# Side-chain replacements in a nanobody directed at a bacterial MIP18 family-like domain-containing protein

The target is a bacterial MIP18 family-like domain-containing protein, modelled with this sequence: MTDSETSVKLWELDSTHPEKAETLRTALREVLDPELGLSVIELGLIRDVSMRQDKLHVQMILTTPYCPYGPALLEMTRSRAEQVLTVPTKIEIGREYWEPSMMEDGATADWGLL

The binder is a nanobody (VHH), numbered sequentially along its chain, and starts as: QVQLVESGGALVQPGGSLRLSCAASGFTVNSGVMRWYRQAPGKEREWVAGINYPGDITGYEDSVEGRFTISRDDARNTVYLQMNSLKPEDTAVYYCAALIILTPTYSVEYWGQGTQVTVSS

Computed backbone of the complex, before any changes:
Amino acid sequence: MTDSETSVKLWELDSTHPEKAETLRTALREVLDPELGLSVIELGLIRDVSMRQDKLHVQMILTTPYCPYGPALLEMTRSRAEQVLTVPTKIEIGREYWEPSMMEDGATADWGLL
Amino acid sequence: QVQLVESGGALVQPGGSLRLSCAASGFTVNSGVMRWYRQAPGKEREWVAGINYPGDITGYEDSVEGRFTISRDDARNTVYLQMNSLKPEDTAVYYCAALIILTPTYSVEYWGQGTQVTVSS
């Protein structure tokens, strides 16, 4: 219930290309984790996004290190980003372990977090 | 059979303008992302511009933004690259590419044969 960090995980892209960051975030809400039914945005899986050397670089993690749906989720994210921003996109696996505190406010209530 | 045919490459003087065309067949340009790439001798192919369907989002590599404009003509199934204020460093073979998204986890990128643009005095 705080106002400073409650709405959005900020990316480098938010500073350098704010309109593209908004477009991407909206589009990635359609990319759902098939086990949890929440988007990669709601789950906080997209840890950073930057534009470097004519490529979009997306740093992404998974809810578990051995998720059987991981490769598909990574590819759906890459493909959706390319679809809406037109730029070649590369997914880079982040080093953070996922935890429920990474989720957007309100997403834990929908997920029924215990 | 997906086919992309570029045309319009030419020799032009610095500061000149040129329009490239990419005619598509075997699919409609309204089903994916259309892109232009270029490759100068001895260099890696680099992305130059892209346009989505229906054309409301375009993207450009930093060095061409403001000078190049990508556009689409769905009736002719054709994508264009208008190149203005051309510089010698724009000299390259320009390739059209189509990214066709077949399923959420499977997409294919098709390439044309390329058209040569040379900017030289």

Nothing here rests on binding measurements; structures and outcomes alike are predictions.

(1) With L99->E + T105->V, both in CDR3, the nanobody ranks far worse than the starting design. Originally, binder L99 lies against target E82, and binder T105 rests on the target's helical residues A72 and M76. Glutamate at 99 would bring negative charges together, while valine at 105 removes a hydroxyl with little change in size. Repulsion is a plausible cause, but the variant has no reliable predicted pose, and the two effects cannot be separated.

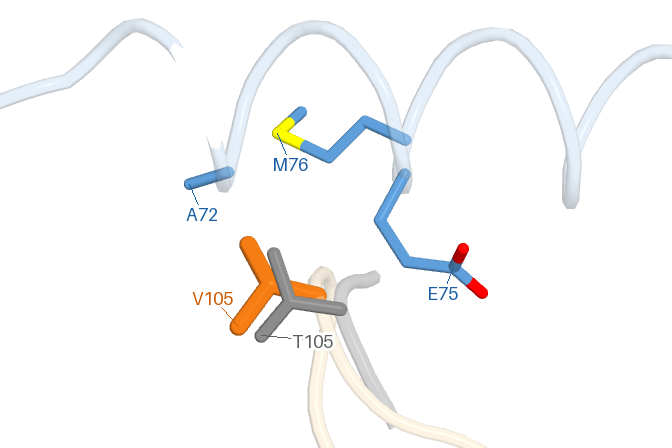
Binder T105->V is shown near target A72, E75 and M76, with the old side chain gray, the new one orange and target residues blue. Throughout, dashed lines are the polar contacts of just the one model drawn; the text follows the consensus of the predictions, so the two can differ.

(2) The pair R35->N + T105->P is predicted to be very harmful. In the starting design, R35 of CDR1 forms a salt bridge with target E82, hydrogen-bonds to the backbone of target T86 and lies against target P88. Asparagine has neither the charge nor the reach of arginine, and proline at 105 constrains the CDR3 backbone. Either could explain why the variant cannot be placed on the target with confidence.

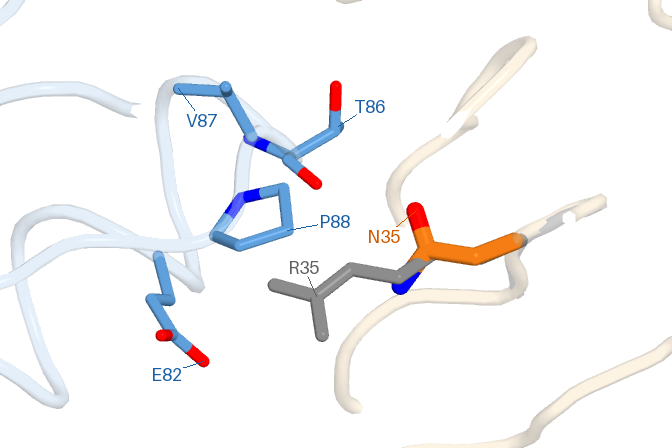
Binder R35->N is overlaid on the earlier pose, beside target E82, T86, V87 and P88.

(3) V33->A + L99->F comes out far behind the starting design in the prediction. V33 of CDR1 sits against target Q83 and T86, and binder L99 against target E82. Alanine would cover less of this surface, while a rigid phenyl ring may not fit where leucine does. The variant's binding mode is uncertain, so both explanations are inferences.

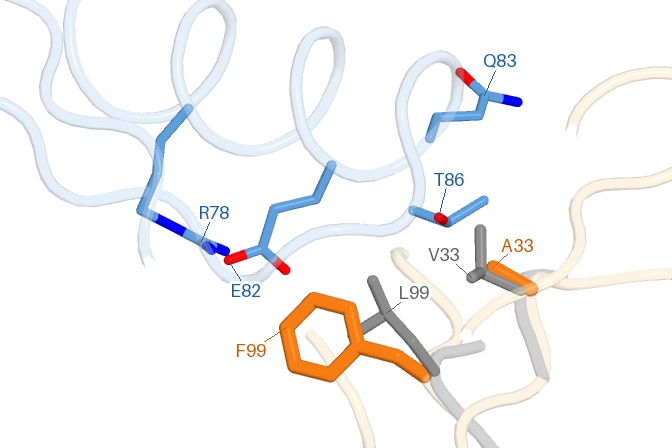
Binder V33->A + L99->F is superimposed on the earlier pose, with target R78, E82, Q83 and T86.

(4) The variant carrying G59->S + L99->W ranks worse than the starting design. G59 of CDR2 only grazes target T86, and serine adds a small polar side chain there. Tryptophan puts a much larger group where binder L99 meets target E82. Crowding is possible at either site, although no dependable pose is available to show it.

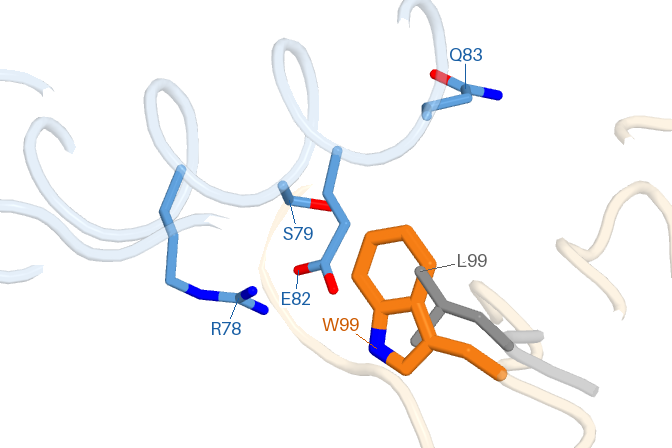
Binder L99->W appears with target R78, S79, E82 and Q83.

(5) On its own, P104->Y is expected to reduce affinity sharply. P104 of CDR3 rests against target M76, a nonpolar pairing of a compact ring with a flexible side chain. With tyrosine, the nanobody has no well-defined placement. The loss belongs to this position alone, which suggests that proline's small size, its restraint on the loop, or both are important.

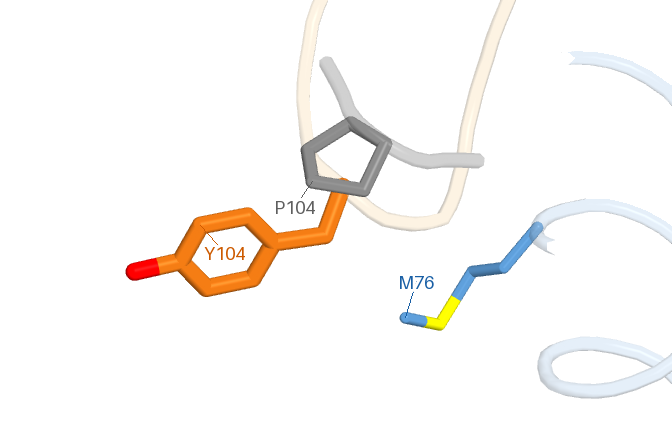
Binder P104->Y is drawn next to target M76.

(6) Combining R35->N + P104->N is expected to hurt greatly. The binder gives up both the arginine that pairs with target E82 and the proline that meets target M76, and no convincing complex is predicted. A neutral amide cannot form the salt bridge and is probably a poor partner for methionine, but the share of each replacement is unknown.

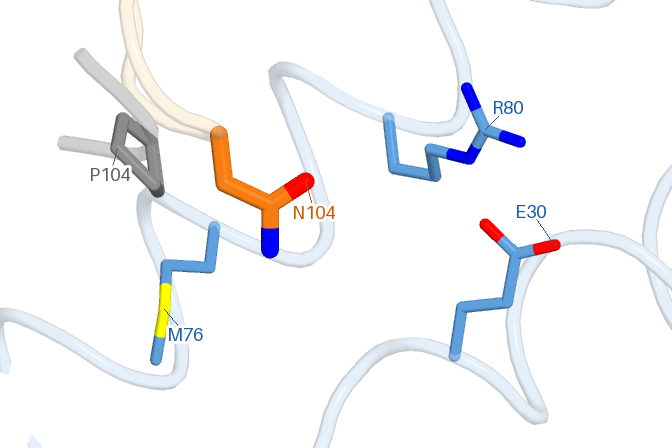
Binder P104->N is laid onto the earlier pose, with target E30, M76 and R80.

(7) In this trial, R35->Y + T105->H ranks worse than the starting design. Tyrosine can hydrogen-bond, but it lacks the positive charge that binder R35 offers target E82. Histidine introduces a polar ring where the smaller binder T105 fits against target A72 and M76. Lost charge pairing and added bulk are both reasonable explanations, though the new contacts cannot be modelled reliably.

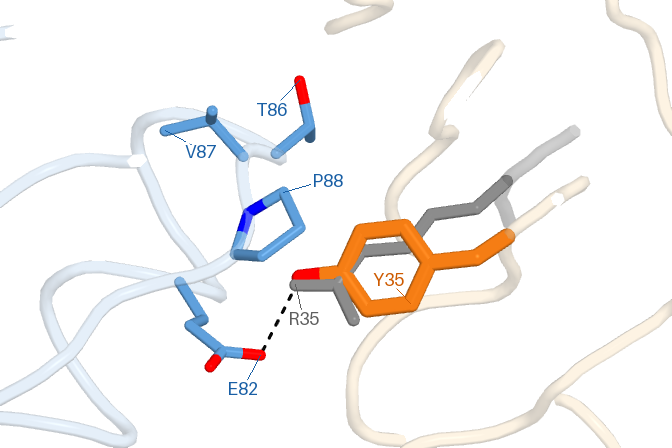
Binder R35->Y is shown among target E82, T86, V87 and P88.

(8) For V33->Y + T105->F, the prediction is a large reduction in affinity. Both replacements exchange a short, branched side chain for an aromatic one, the first beside target Q83 and T86 and the second beside target A72 and M76. These sites may leave too little room for rings. The variant finds no trustworthy pose, and the starting design remains the best design so far.

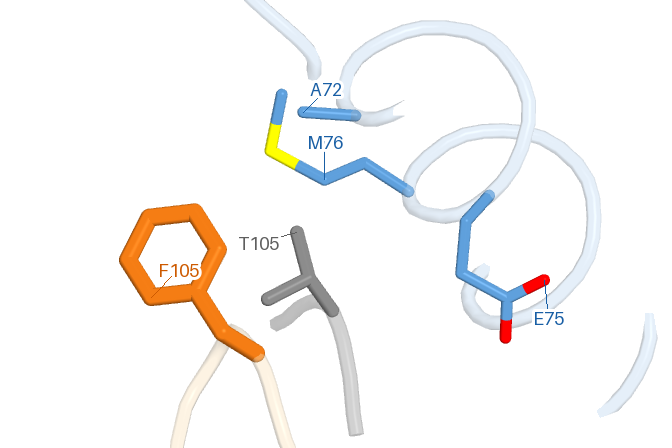
Binder T105->F is overlaid on the earlier pose, near target A72, E75 and M76.

(9) The single replacement Y53->I, in CDR2, ranks better than the starting design. The tyrosine makes no consistent contact with the target, whereas isoleucine lightly brushes target Q83. So faint a contact hardly explains the gain, although a smaller aliphatic side chain may let the loop settle more easily beside the helix. Y53->I is carried forward.

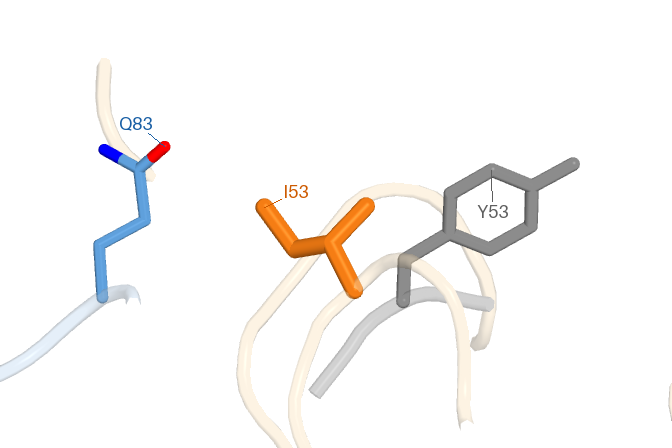
Binder Y53->I is drawn beside target Q83.

(10) Added to the I53 design, L99->E + S107->W is predicted to be strongly harmful. Before the change, binder L99 makes only slight contact with target E82, as does S107 of CDR3 with target R78. Afterwards the pose is unresolved. As in trial 1, glutamate at 99 would face a like charge, but the bulk of tryptophan at 107 could also contribute.

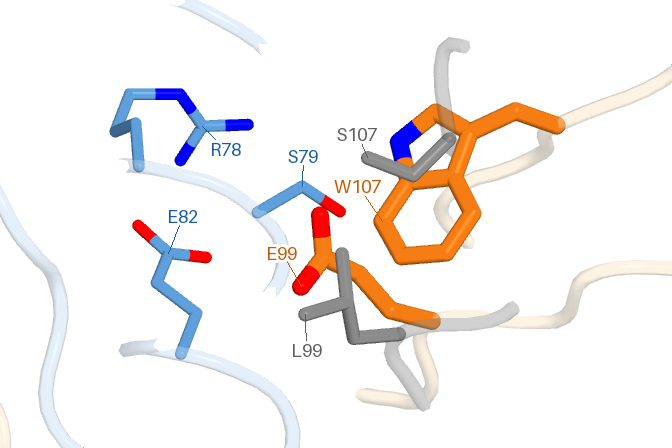
Binder L99->E + S107->W is superimposed on the earlier pose, with target R78, S79 and E82.

(11) R35->Y + G59->D falls far behind the best design so far in the prediction. The salt bridge from binder R35 to target E82 is again removed, and aspartate adds size and charge where binder G59 skims target K20 and T86. No reliable pose results. Every variant lacking R35 has ranked worse, which points to a need for arginine, although each also carries a second replacement.

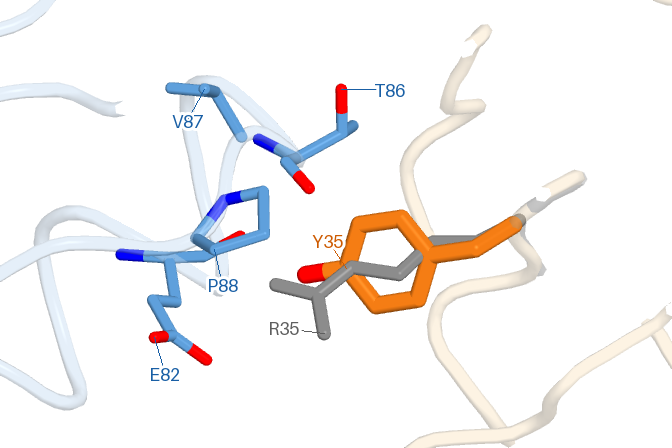
Binder R35->Y is laid onto the earlier pose, beside target E82, T86, V87 and P88.

(12) Made alone, V33->H is expected to hurt severely. The binder's valine fits against target Q83 and T86, while the larger, more polar histidine leaves the complex without a clear arrangement. This trial isolates position 33 and suggests that it needs a compact nonpolar side chain. The earlier alanine and tyrosine variants are consistent with valine being about the size that fits.

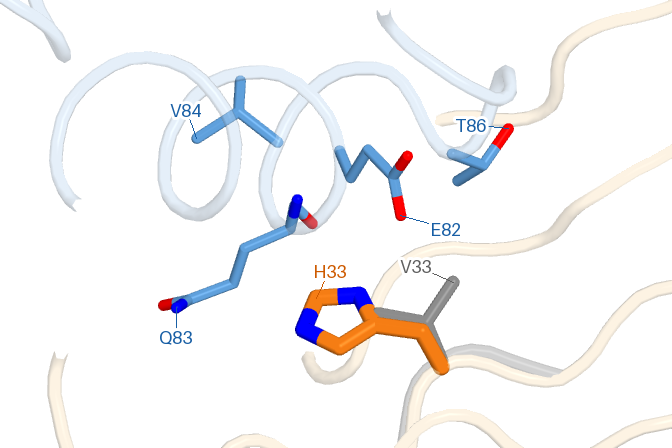
Binder V33->H is overlaid on the earlier pose, among target E82, Q83, V84 and T86.

(13) With L99->V + T105->F, the nanobody ranks far worse than the best design so far. Valine shortens a side chain that only just reaches target E82, and phenylalanine enlarges one already lying against target A72, E75 and M76. The new contacts are uncertain. Both variants with F105 fare very poorly, as crowding would suggest, but neither tests that replacement alone.

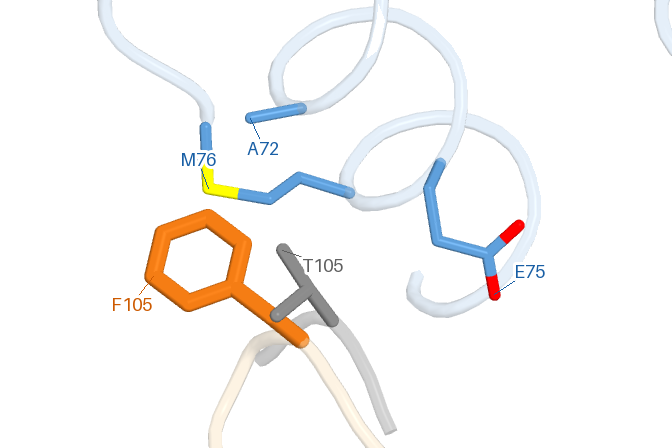
Binder T105->F is set onto the earlier pose, with target A72, E75 and M76.

(14) Together, G32->A + I57->H come out ahead of the I53 design in the prediction. Position 32 of CDR1 has no persistent target contact as either glycine or alanine. In CDR2, I57 grazes target T23, V84 and T86, and histidine grazes only T23 and V84. The clearer changes lie in the framework: binder E46 now packs against target D54 without the earlier close approach of their negative charges, binder W47 gains a hydrogen bond to the backbone of target T86, and binder D62 gains one to target H17. Meanwhile, binder T105 loses its packing against target M76. A small shift in how the nanobody sits may underlie the gain, which cannot be assigned to either replacement. Both are kept.

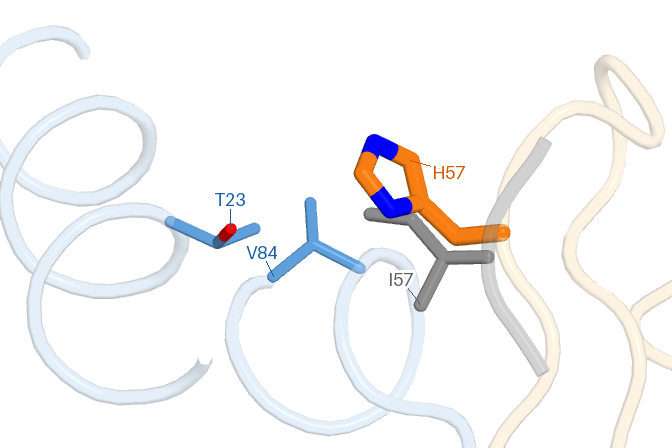
Binder I57->H appears with target T23 and V84.

(15) Building on that design, H57->Y + S107->D is expected to enhance affinity. Where histidine only brushes the surface, binder Y57 lies against target V84, L85 and T86, a largely nonpolar stretch at the end of a helix that suits an aromatic ring. Binder D107 turns serine's marginal contact with target R78 into a salt bridge, although it also comes near the like charge of target E75. The new packing, the charge pair, or both appear to outweigh that repulsion. This variant becomes the best design so far.

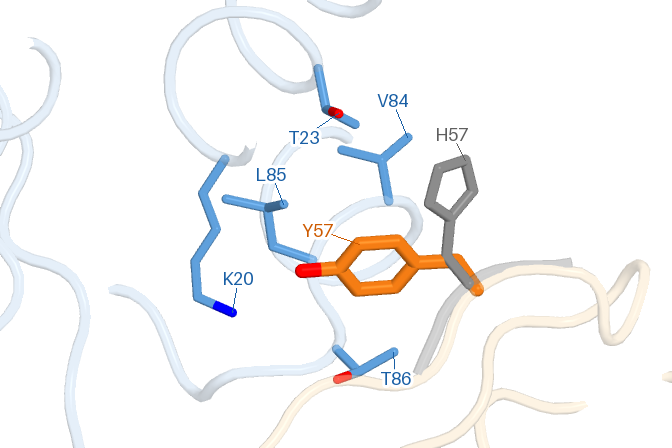
Binder H57->Y is shown with target K20, T23, V84, L85 and T86.

(16) The combination Y57->W + I101->R ranks worse than the best design so far. Tryptophan still packs against target L85 but loses tyrosine's fit against target V84 and T86. In CDR3, arginine retains isoleucine's contact with target Q83 and adds a hydrogen bond to target S79. Elsewhere, binder V33 gains packing against target Q83, and binder D107 gains a hydrogen bond to target S79. These additions may fail to repay the poorer fit at 57 or the cost of confining a long, charged side chain at 101. Neither replacement is kept.

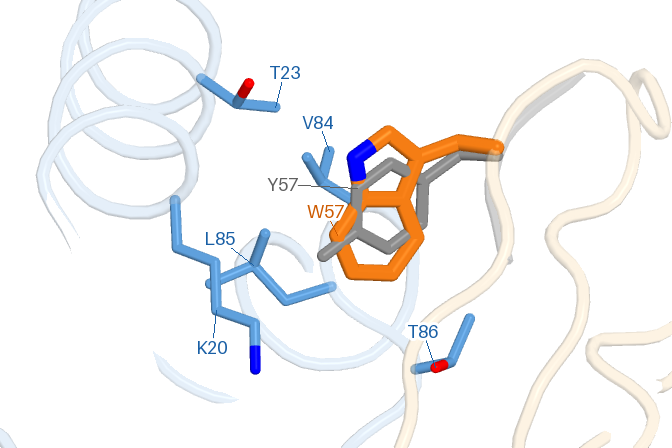
Binder Y57->W is drawn with target K20, T23, V84, L85 and T86.

The best design overall is that of trial 15, which differs from the start by G32->A + Y53->I + I57->Y + S107->D. It ranks far better than the starting design, and its interface is predicted with confidence.

Its sequence is: QVQLVESGGALVQPGGSLRLSCAASGFTVNSAVMRWYRQAPGKEREWVAGINIPGDYTGYEDSVEGRFTISRDDARNTVYLQMNSLKPEDTAVYYCAALIILTPTYDVEYWGQGTQVTVSS

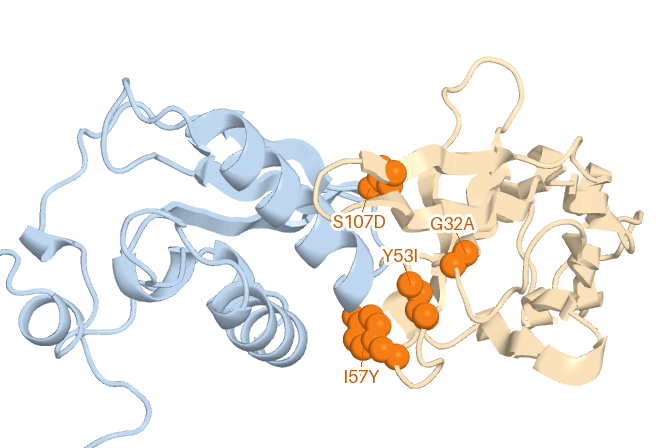
The whole final complex is shown with the target pale blue, the binder pale orange and the side chains that differ from the start as orange spheres.

The predictions favor a binder that follows the target's helical surface from A72 to L85 and covers the adjoining loop from T86 to P88. Charge pairing appears to matter along the helix, with arginine at binder position 35 reaching target E82 and the backbone of target T86, and aspartate at binder position 107 meeting target R78. Compact side chains are favored nearby. The clearest cases, each tested alone, are binder V33 against target T86 and binder P104 against target M76. Paired replacements give less direct support for binder L99 against target E82, binder I101 against target Q83, and binder T105 against target A72, E75 and M76.

In CDR2, the predictions prefer isoleucine to tyrosine at 53, and the leading design has tyrosine at 57 spread over target V84 to T86. It also keeps alanine at 32 in CDR1, whose separate effect is unknown. The framework carries the rest of the modelled interface: aromatic binder residues Y37 and W47 cover target P88, binder W47 also engages target D54, T86 and V87, and binder E46, E61 and D62 meet the patch formed by target Q53, D54 and H17.

The predictions argue against removing binder R35 or P104, changing the size or charge of binder L99, shrinking binder V33, or placing aromatic rings at binder positions 33, 104 and 105. They also disfavor tryptophan at 57 combined with arginine at 101, a variant that ranks worse despite its added hydrogen bonds.